An acidic, partly aromatic surface posed a mixed chemical problem: a binder had to cover exposed phenylalanine rings while finding polar partners for the carboxylates beside them. That surface belonged to the bacterial small ribosomal subunit protein bS18, and the binder was a nanobody. All structures and binding outcomes below were computed rather than measured.

Target sequence: MARNDQDFEHVEYVDYKDTEFLEQFTNNQGKILPRRVGDVPARVQRQITRAIKRARHLSLLPYVSDNVR

Starting nanobody: QVQLQESGGGLVQAGGSLRLSCAVSGSVFKIYNGDWYRQAPGKQRELVASLLSSTLIYYADSVKGRFTITRDNAKNTVYLQMNSLKPEDTAVYYCHAFISALSNPGNGEHYWGQGTQVTVSS

This is the structural model for those sequences.
Amino acid sequence: MARNDQDFEHVEYVDYKDTEFLEQFTNNQGKILPRRVGDVPARVQRQITRAIKRARHLSLLPYVSDNVR
Amino acid sequence: QVQLQESGGGLVQAGGSLRLSCAVSGSVFKIYNGDWYRQAPGKQRELVASLLSSTLIYYADSVKGRFTITRDNAKNTVYLQMNSLKPEDTAVYYCHAFISALSNPGNGEHYWGQGTQVTVSS
């Protein structure tokens, strides 16, 4: 984690429809990656999390398949 | 192994243009975003442009309107078109990208190039 790669400081708004942007914060199964989200300022982190959950709900991103026991 | 290599730097007269390329080599699964940074001697590295998605693009105020960042996914290459260059744009320009390799798809990592010198003479 390098100091100079905080390219998210200027993000004003995270669009849940921008799945191209959101995919970097999830694995192939749609699980949120805490390590990647942690690279991002807290204000933007909250927006990313909300956007991912909304995108999942609308079937724009896959759900985590961990309901099977 | 994934690697980044910048090219396109050089000496150019003020008012001129250069196009920097950042070629991503190796077994790439996906390039999630790409950025250009620059560092002049004795100064801190600064973010110049960031392509976070095709609709989420940032430029530093000092280059807005003059520089354009683009990506060609078919070639795994990120570009920086620099127009109306000024002497204060003189710096080493570094490519950075967040990339997942084919061996570990969906698990991205940060990659940096070695830098390319841009010198703008007055």

Numbering ran sequentially along each chain. Initially, the binder's CDR1 met target E23 and Q24, CDR2 lay across F8, D18, E20 and F21, and CDR3 reached N28, R35, R36 and D39. Each mutant was built from and compared with the incumbent, the best nanobody so far.

The first mutant, K to E at position 30 with L to I at position 52, was predicted to bind far worse. Binder K30 had formed a salt bridge with target E23, while L52 had rested against target F8 and F21. No reliable structure emerged, though charge repulsion at position 30 was a plausible cause.

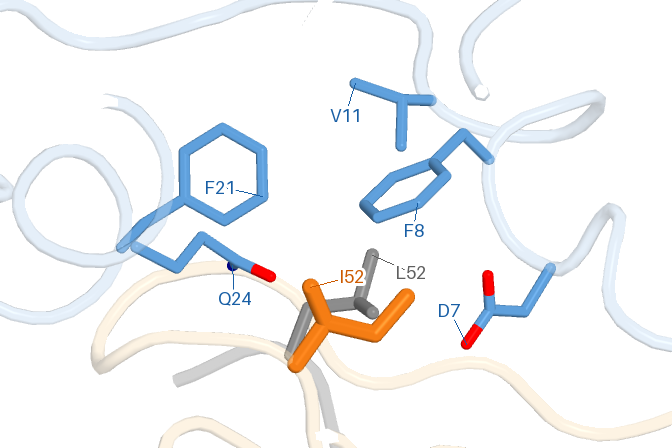
L to I at position 52, overlaid on the earlier pose near target F8 and F21, with the old side chain gray, the new orange and target residues blue. In every panel, a dashed line is a polar contact in that particular model; the discussion ignores those that don't recur across predictions.

With N to Q at position 33 and L to D at position 52, computed binding fell steeply. Binder N33 had hydrogen-bonded to target Q24. The mutant's placement was uncertain, but aspartate at 52 would presumably have been costly to bury against aromatic rings.

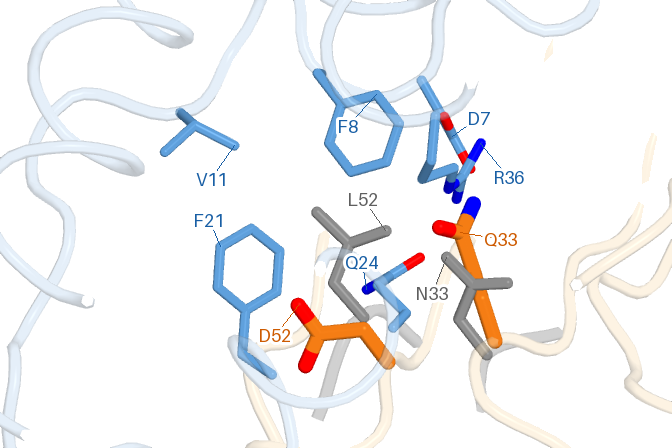
Replacements Q33 and D52, overlaid on the earlier pose near target F8, F21 and Q24.

Pairing Y to R at position 32 with F to Y at position 98 was predicted to be neutral, and neither was kept. Binder R32 gained a salt bridge to target E23 as K30 lost its own, apparently an even trade. Binder Y98 touched target R36 but lacked the phenylalanine's contact with Q24.

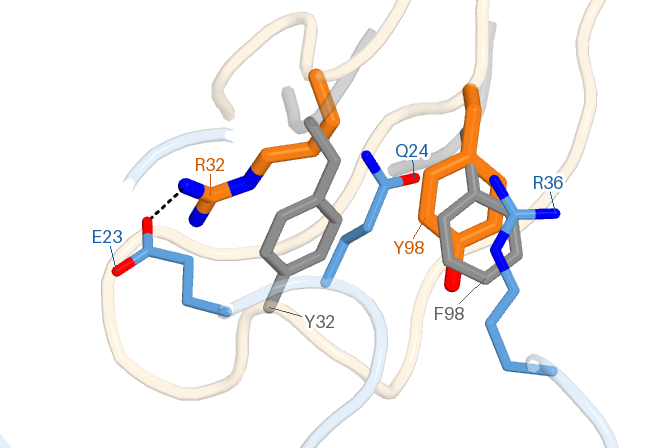
Replacements R32 and Y98 with target E23, Q24 and R36.

S to N at position 53 and P to A at position 105 were predicted to destabilize the complex severely. Binder S53 had hydrogen-bonded to target D18 while tucked against E20 and F21, and the P105 backbone had bonded to target N28. Asparagine may have fitted that niche poorly, though no dependable model showed this.

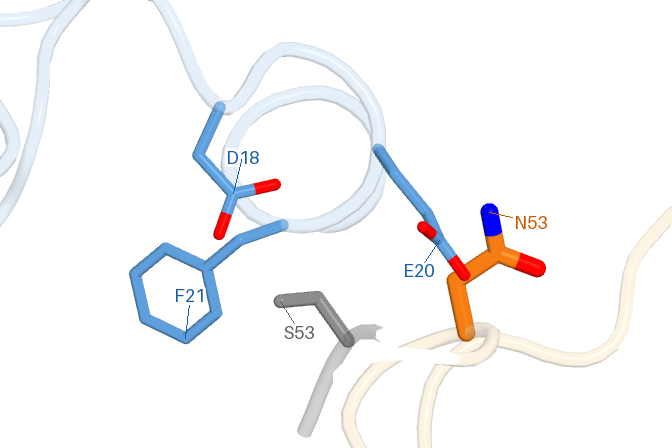
S to N at position 53, overlaid on the earlier pose near target D18, E20 and F21.

With L to H at position 52 and G to S at position 106, computed binding went up, and this mutant became the incumbent. Binder H52 kept leucine's contacts with target F8 and F21 and added a hydrogen bond to the D7 backbone, suggesting that a polar ring suited this mixed patch. In CDR3, S106 settled against target L33, which glycine had only grazed, and P105 gained target Q24 and L33, although F98 left Q24. Either replacement could have supplied the gain.

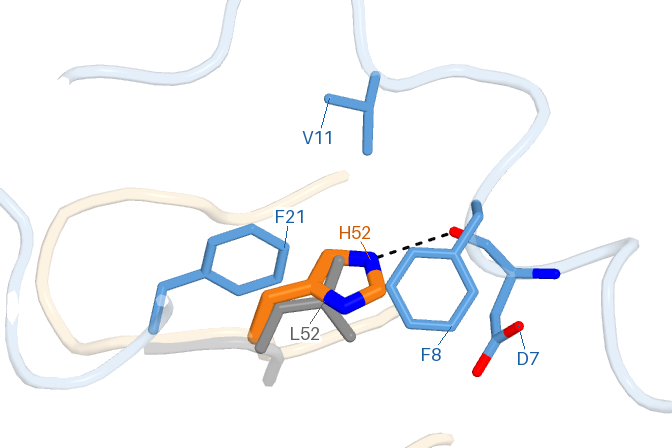
L to H at position 52 with target D7, F8 and F21.

The mutant carrying L to W at position 56 and S to N at position 103 was predicted to bind worse. Binder W56 reached target V11 as well as F21, while position 103 lost a faint touch on target N28. Hydrogen bonds from binder H52 to target D7 and from binder S54 to target E20 were lost, so the bulky indole may have displaced CDR2.

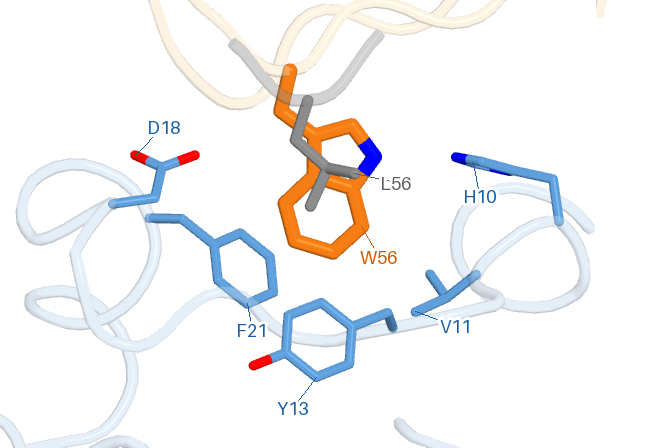
L to W at position 56 with target V11 and F21.

L to N at position 56, together with P to R at position 105, was predicted to be deleterious. The pair put polar side chains where leucine had covered target F21 and proline had met target Q24 and L33. Lost nonpolar contact was a possible reason, but the new geometry was unresolved.

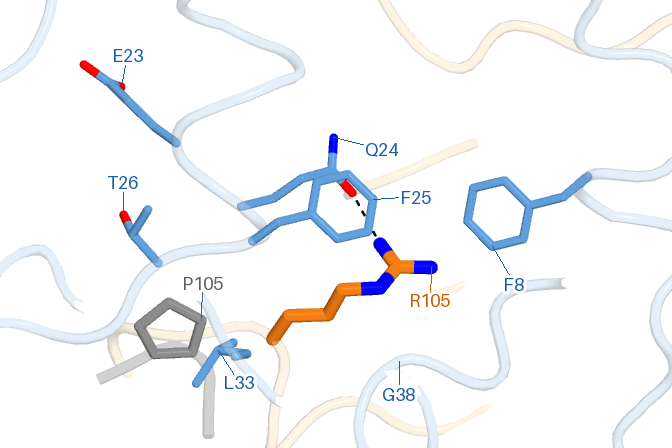
P to R at position 105 near target Q24, F25 and L33.

After F to N at position 98 and S to K at position 106, computed binding went down. Binder N98 exchanged packing against target R36 for a hydrogen bond to Q24. Binder K106 only brushed target N28 and L33, and P105 came away from target Q24 and L33. The new bond apparently did not repay the loosened CDR3.

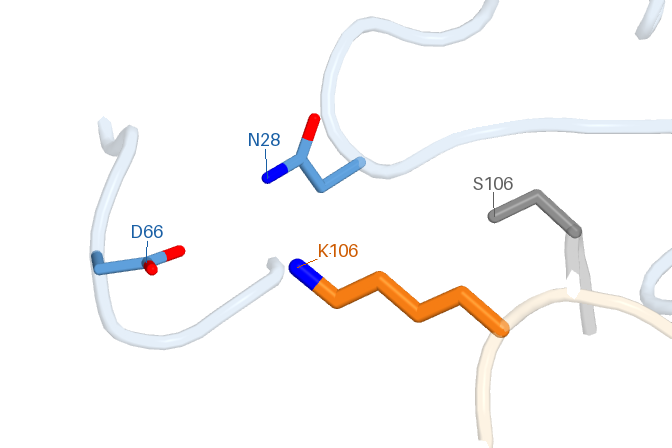
S to K at position 106 near target N28 and D66, with the old binder overlaid on the new pose.

T to I at position 55 plus S to N at position 106 was predicted to be strongly deleterious. Isoleucine lacked the hydroxyl suited to the hydrogen bond between binder T55 and target D18. Without a trustworthy structure, that loss could not be separated from any disturbance where S106 had met target L33.

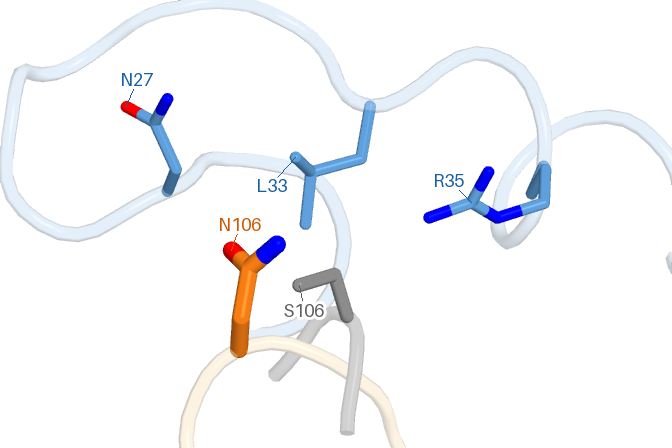
S to N at position 106, overlaid on the earlier pose near target N27, L33 and R35.

A mutant with H to V at position 52 and N to Y at position 104 was predicted to bind much worse and could not be placed reliably. Binder N104 had hardly reached target N27, but either its enlargement or the loss of histidine's contacts with target D7, F8 and F21 could have been responsible.

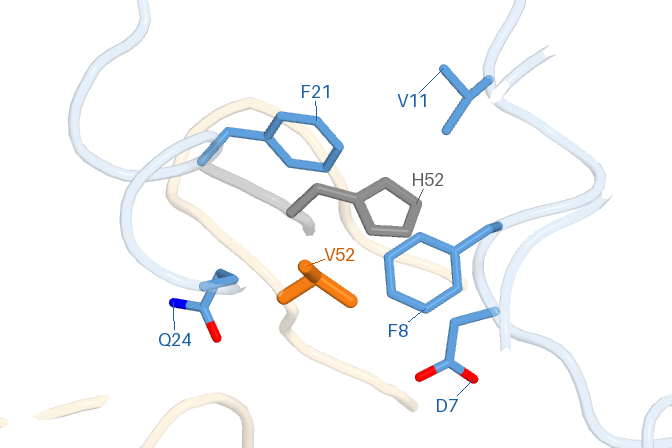
H to V at position 52 near target D7, F8 and F21.

Y to F at position 32 and H to E at position 52 sent computed binding sharply down. Binder position 32, previously against target Q24, kept its ring, whereas position 52 acquired a negative charge near target D7. Repulsion was plausible, although the binding mode remained unclear.

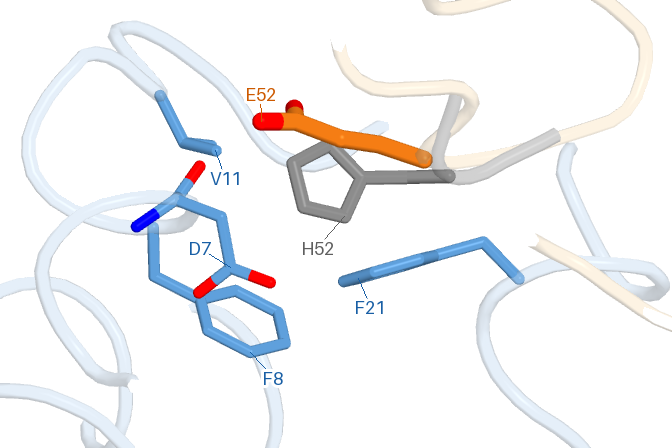
H to E at position 52, overlaid on the earlier pose near target D7, F8 and F21.

Combining P to R at position 105 with S to F at position 106 was predicted to be deleterious. Binder R105 hydrogen-bonded to target Q24 and the G38 backbone, and binder F106 covered target L33 and V37. These gains were perhaps outweighed by losing binder K30's salt bridge to target E23 and binder F98's contact with target R36.

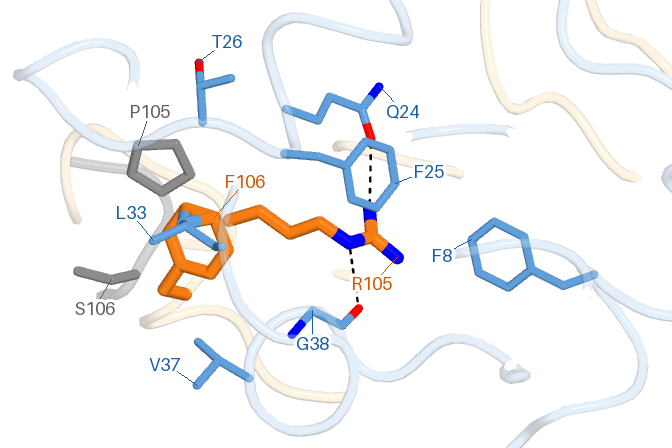
Replacements R105 and F106 with target Q24, L33, V37 and G38.

H to L at position 52, alongside G to A at position 108, was predicted to destabilize the complex. Leucine's side chain could not bond to the target D7 backbone, and binder G108 had made no lasting contact. This hinted at histidine's value, but the model was uncertain and alanine might also have strained CDR3.

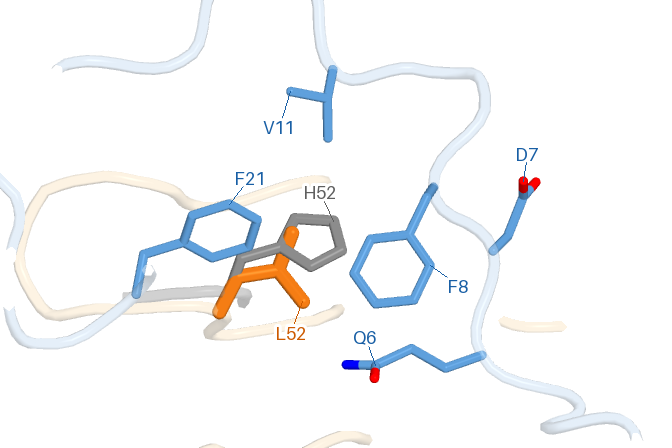
H to L at position 52 near target D7, F8 and F21.

With Y to L at position 32 and S to A at position 53, the nanobody was predicted to bind far worse. It lost a ring beside target Q24 and a hydroxyl facing target D18. Either might have mattered, and no convincing placement was found.

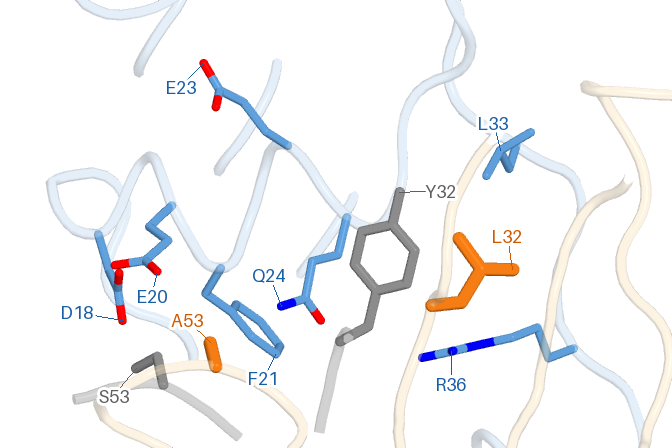
Replacements L32 and A53 near target D18, F21 and Q24.

K to S at position 30, again with S to A at position 53, drove computed binding far down. Partners for target E23 and D18 were both removed. The structure was doubtful, but every mutant altering binder S53 had fared badly, suggesting a need for its small size and hydroxyl together.

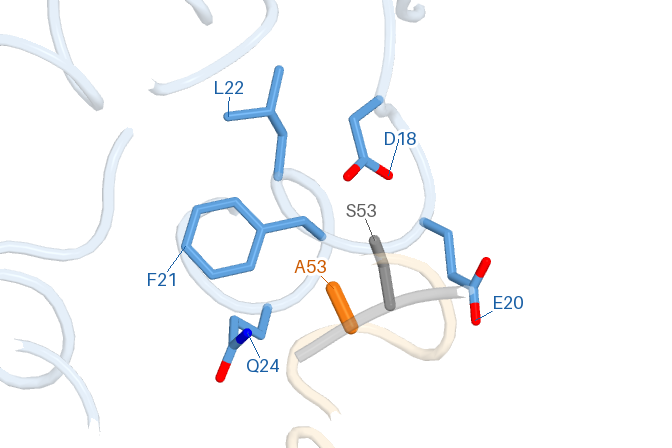
S to A at position 53, overlaid on the earlier pose near target D18, E20 and F21.

N to T at position 33 with H to L at position 110 was predicted to be beneficial, and both joined the incumbent. Binder T33 hydrogen-bonded to target Q24, whereas N33 had by then turned toward target D7. Binder F98 regained target Q24, while S106 left target L33. Position 110 only skimmed target R36 and D39 before and after, so the contacts did not reveal its share.

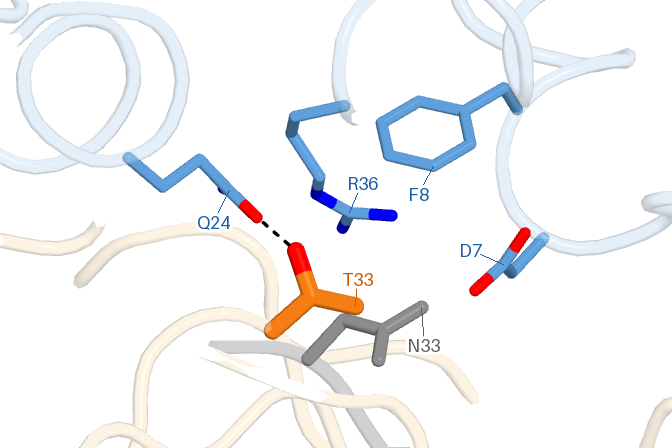
N to T at position 33 with target D7 and Q24.

S to E at position 54 and L to T at position 56 were predicted to destabilize the complex greatly. Binder S54 had hydrogen-bonded to target E20, which glutamate would probably repel, and threonine offered less cover for target F21. The resulting arrangement was undetermined.

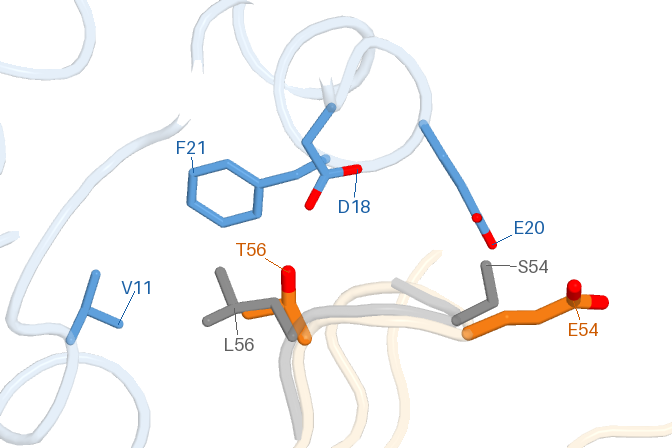
Replacements E54 and T56, overlaid on the earlier pose near target E20 and F21.

The mutant with F to Y at position 98 and S to R at position 100 was predicted to bind better and became the incumbent. Where serine had made no stable contact, binder R100 hydrogen-bonded to the backbone of target E23, Q24 and T26, plausibly capping carbonyls at a helix end. Binder Y98 kept target Q24 and R36, and binder N107 reached target L33. Tyrosine's earlier appearance in a neutral pair pointed toward arginine, without isolating it.

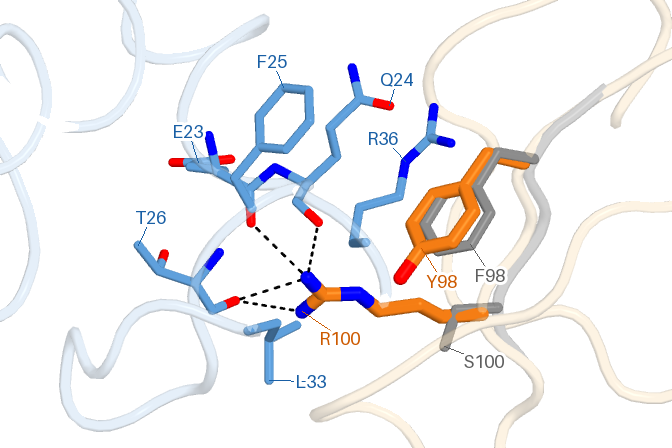
Replacements Y98 and R100 with target E23, Q24, T26 and R36.

Y to S at position 32 plus S to K at position 50 was predicted to be highly deleterious. Binder K50 pressed against target D7, but S32 gave up tyrosine's packing against target E23 and Q24, and binder T33 lost its bond to Q24. The smaller side chain may have loosened CDR1, or lysine may have crowded its neighbors.

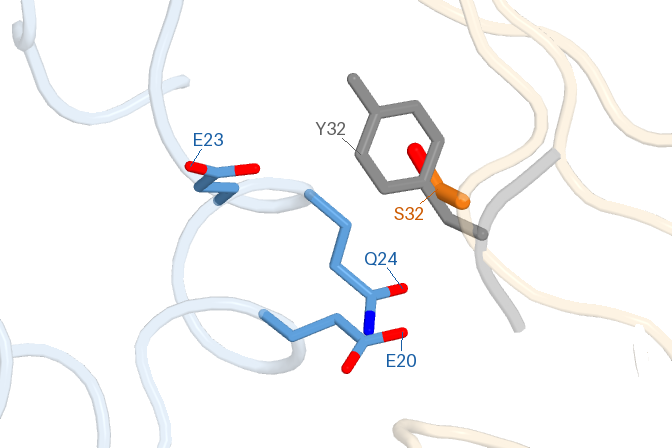
Y to S at position 32 with target E23 and Q24.

The best design overall carried T33, H52, Y98, R100, S106 and L110. It was predicted to bind far better than the starting nanobody, with moderate confidence in the modelled interface.

Final nanobody: QVQLQESGGGLVQAGGSLRLSCAVSGSVFKIYTGDWYRQAPGKQRELVASLHSSTLIYYADSVKGRFTITRDNAKNTVYLQMNSLKPEDTAVYYCHAYIRALSNPSNGELYWGQGTQVTVSS

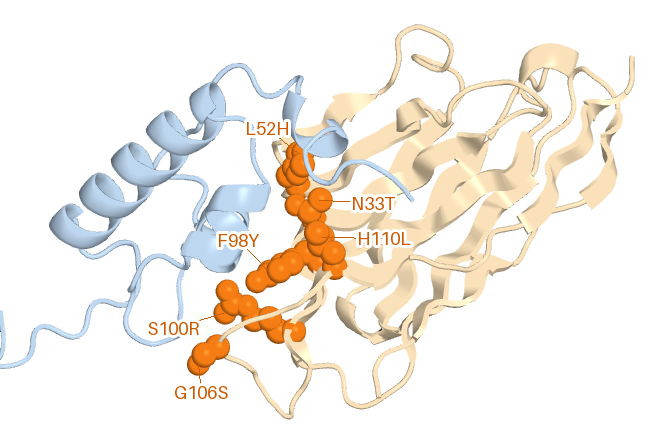
The final complex, with the target pale blue, the binder pale orange and side chains differing from the start as orange spheres.

The predictions favored a CDR2 fitted closely around target F8 and F21: a polar ring at binder position 52, small hydroxyl side chains at 53 to 55 for target D18 and E20, and leucine at 56. In CDR1 they favored a positive charge at 30 for target E23, tyrosine at 32 and threonine at 33 for target Q24. In CDR3 they favored an aromatic ring at 98 against target R36 and arginine at 100 reaching the target backbone. Because replacements came in pairs, each preference remained an inference. The changes to avoid were acidic residues at 30, 52 or 54, loss of the CDR2 hydroxyls, and bulky side chains at 56, 105 or 106, whose added contacts, if any, came with the loss of existing ones.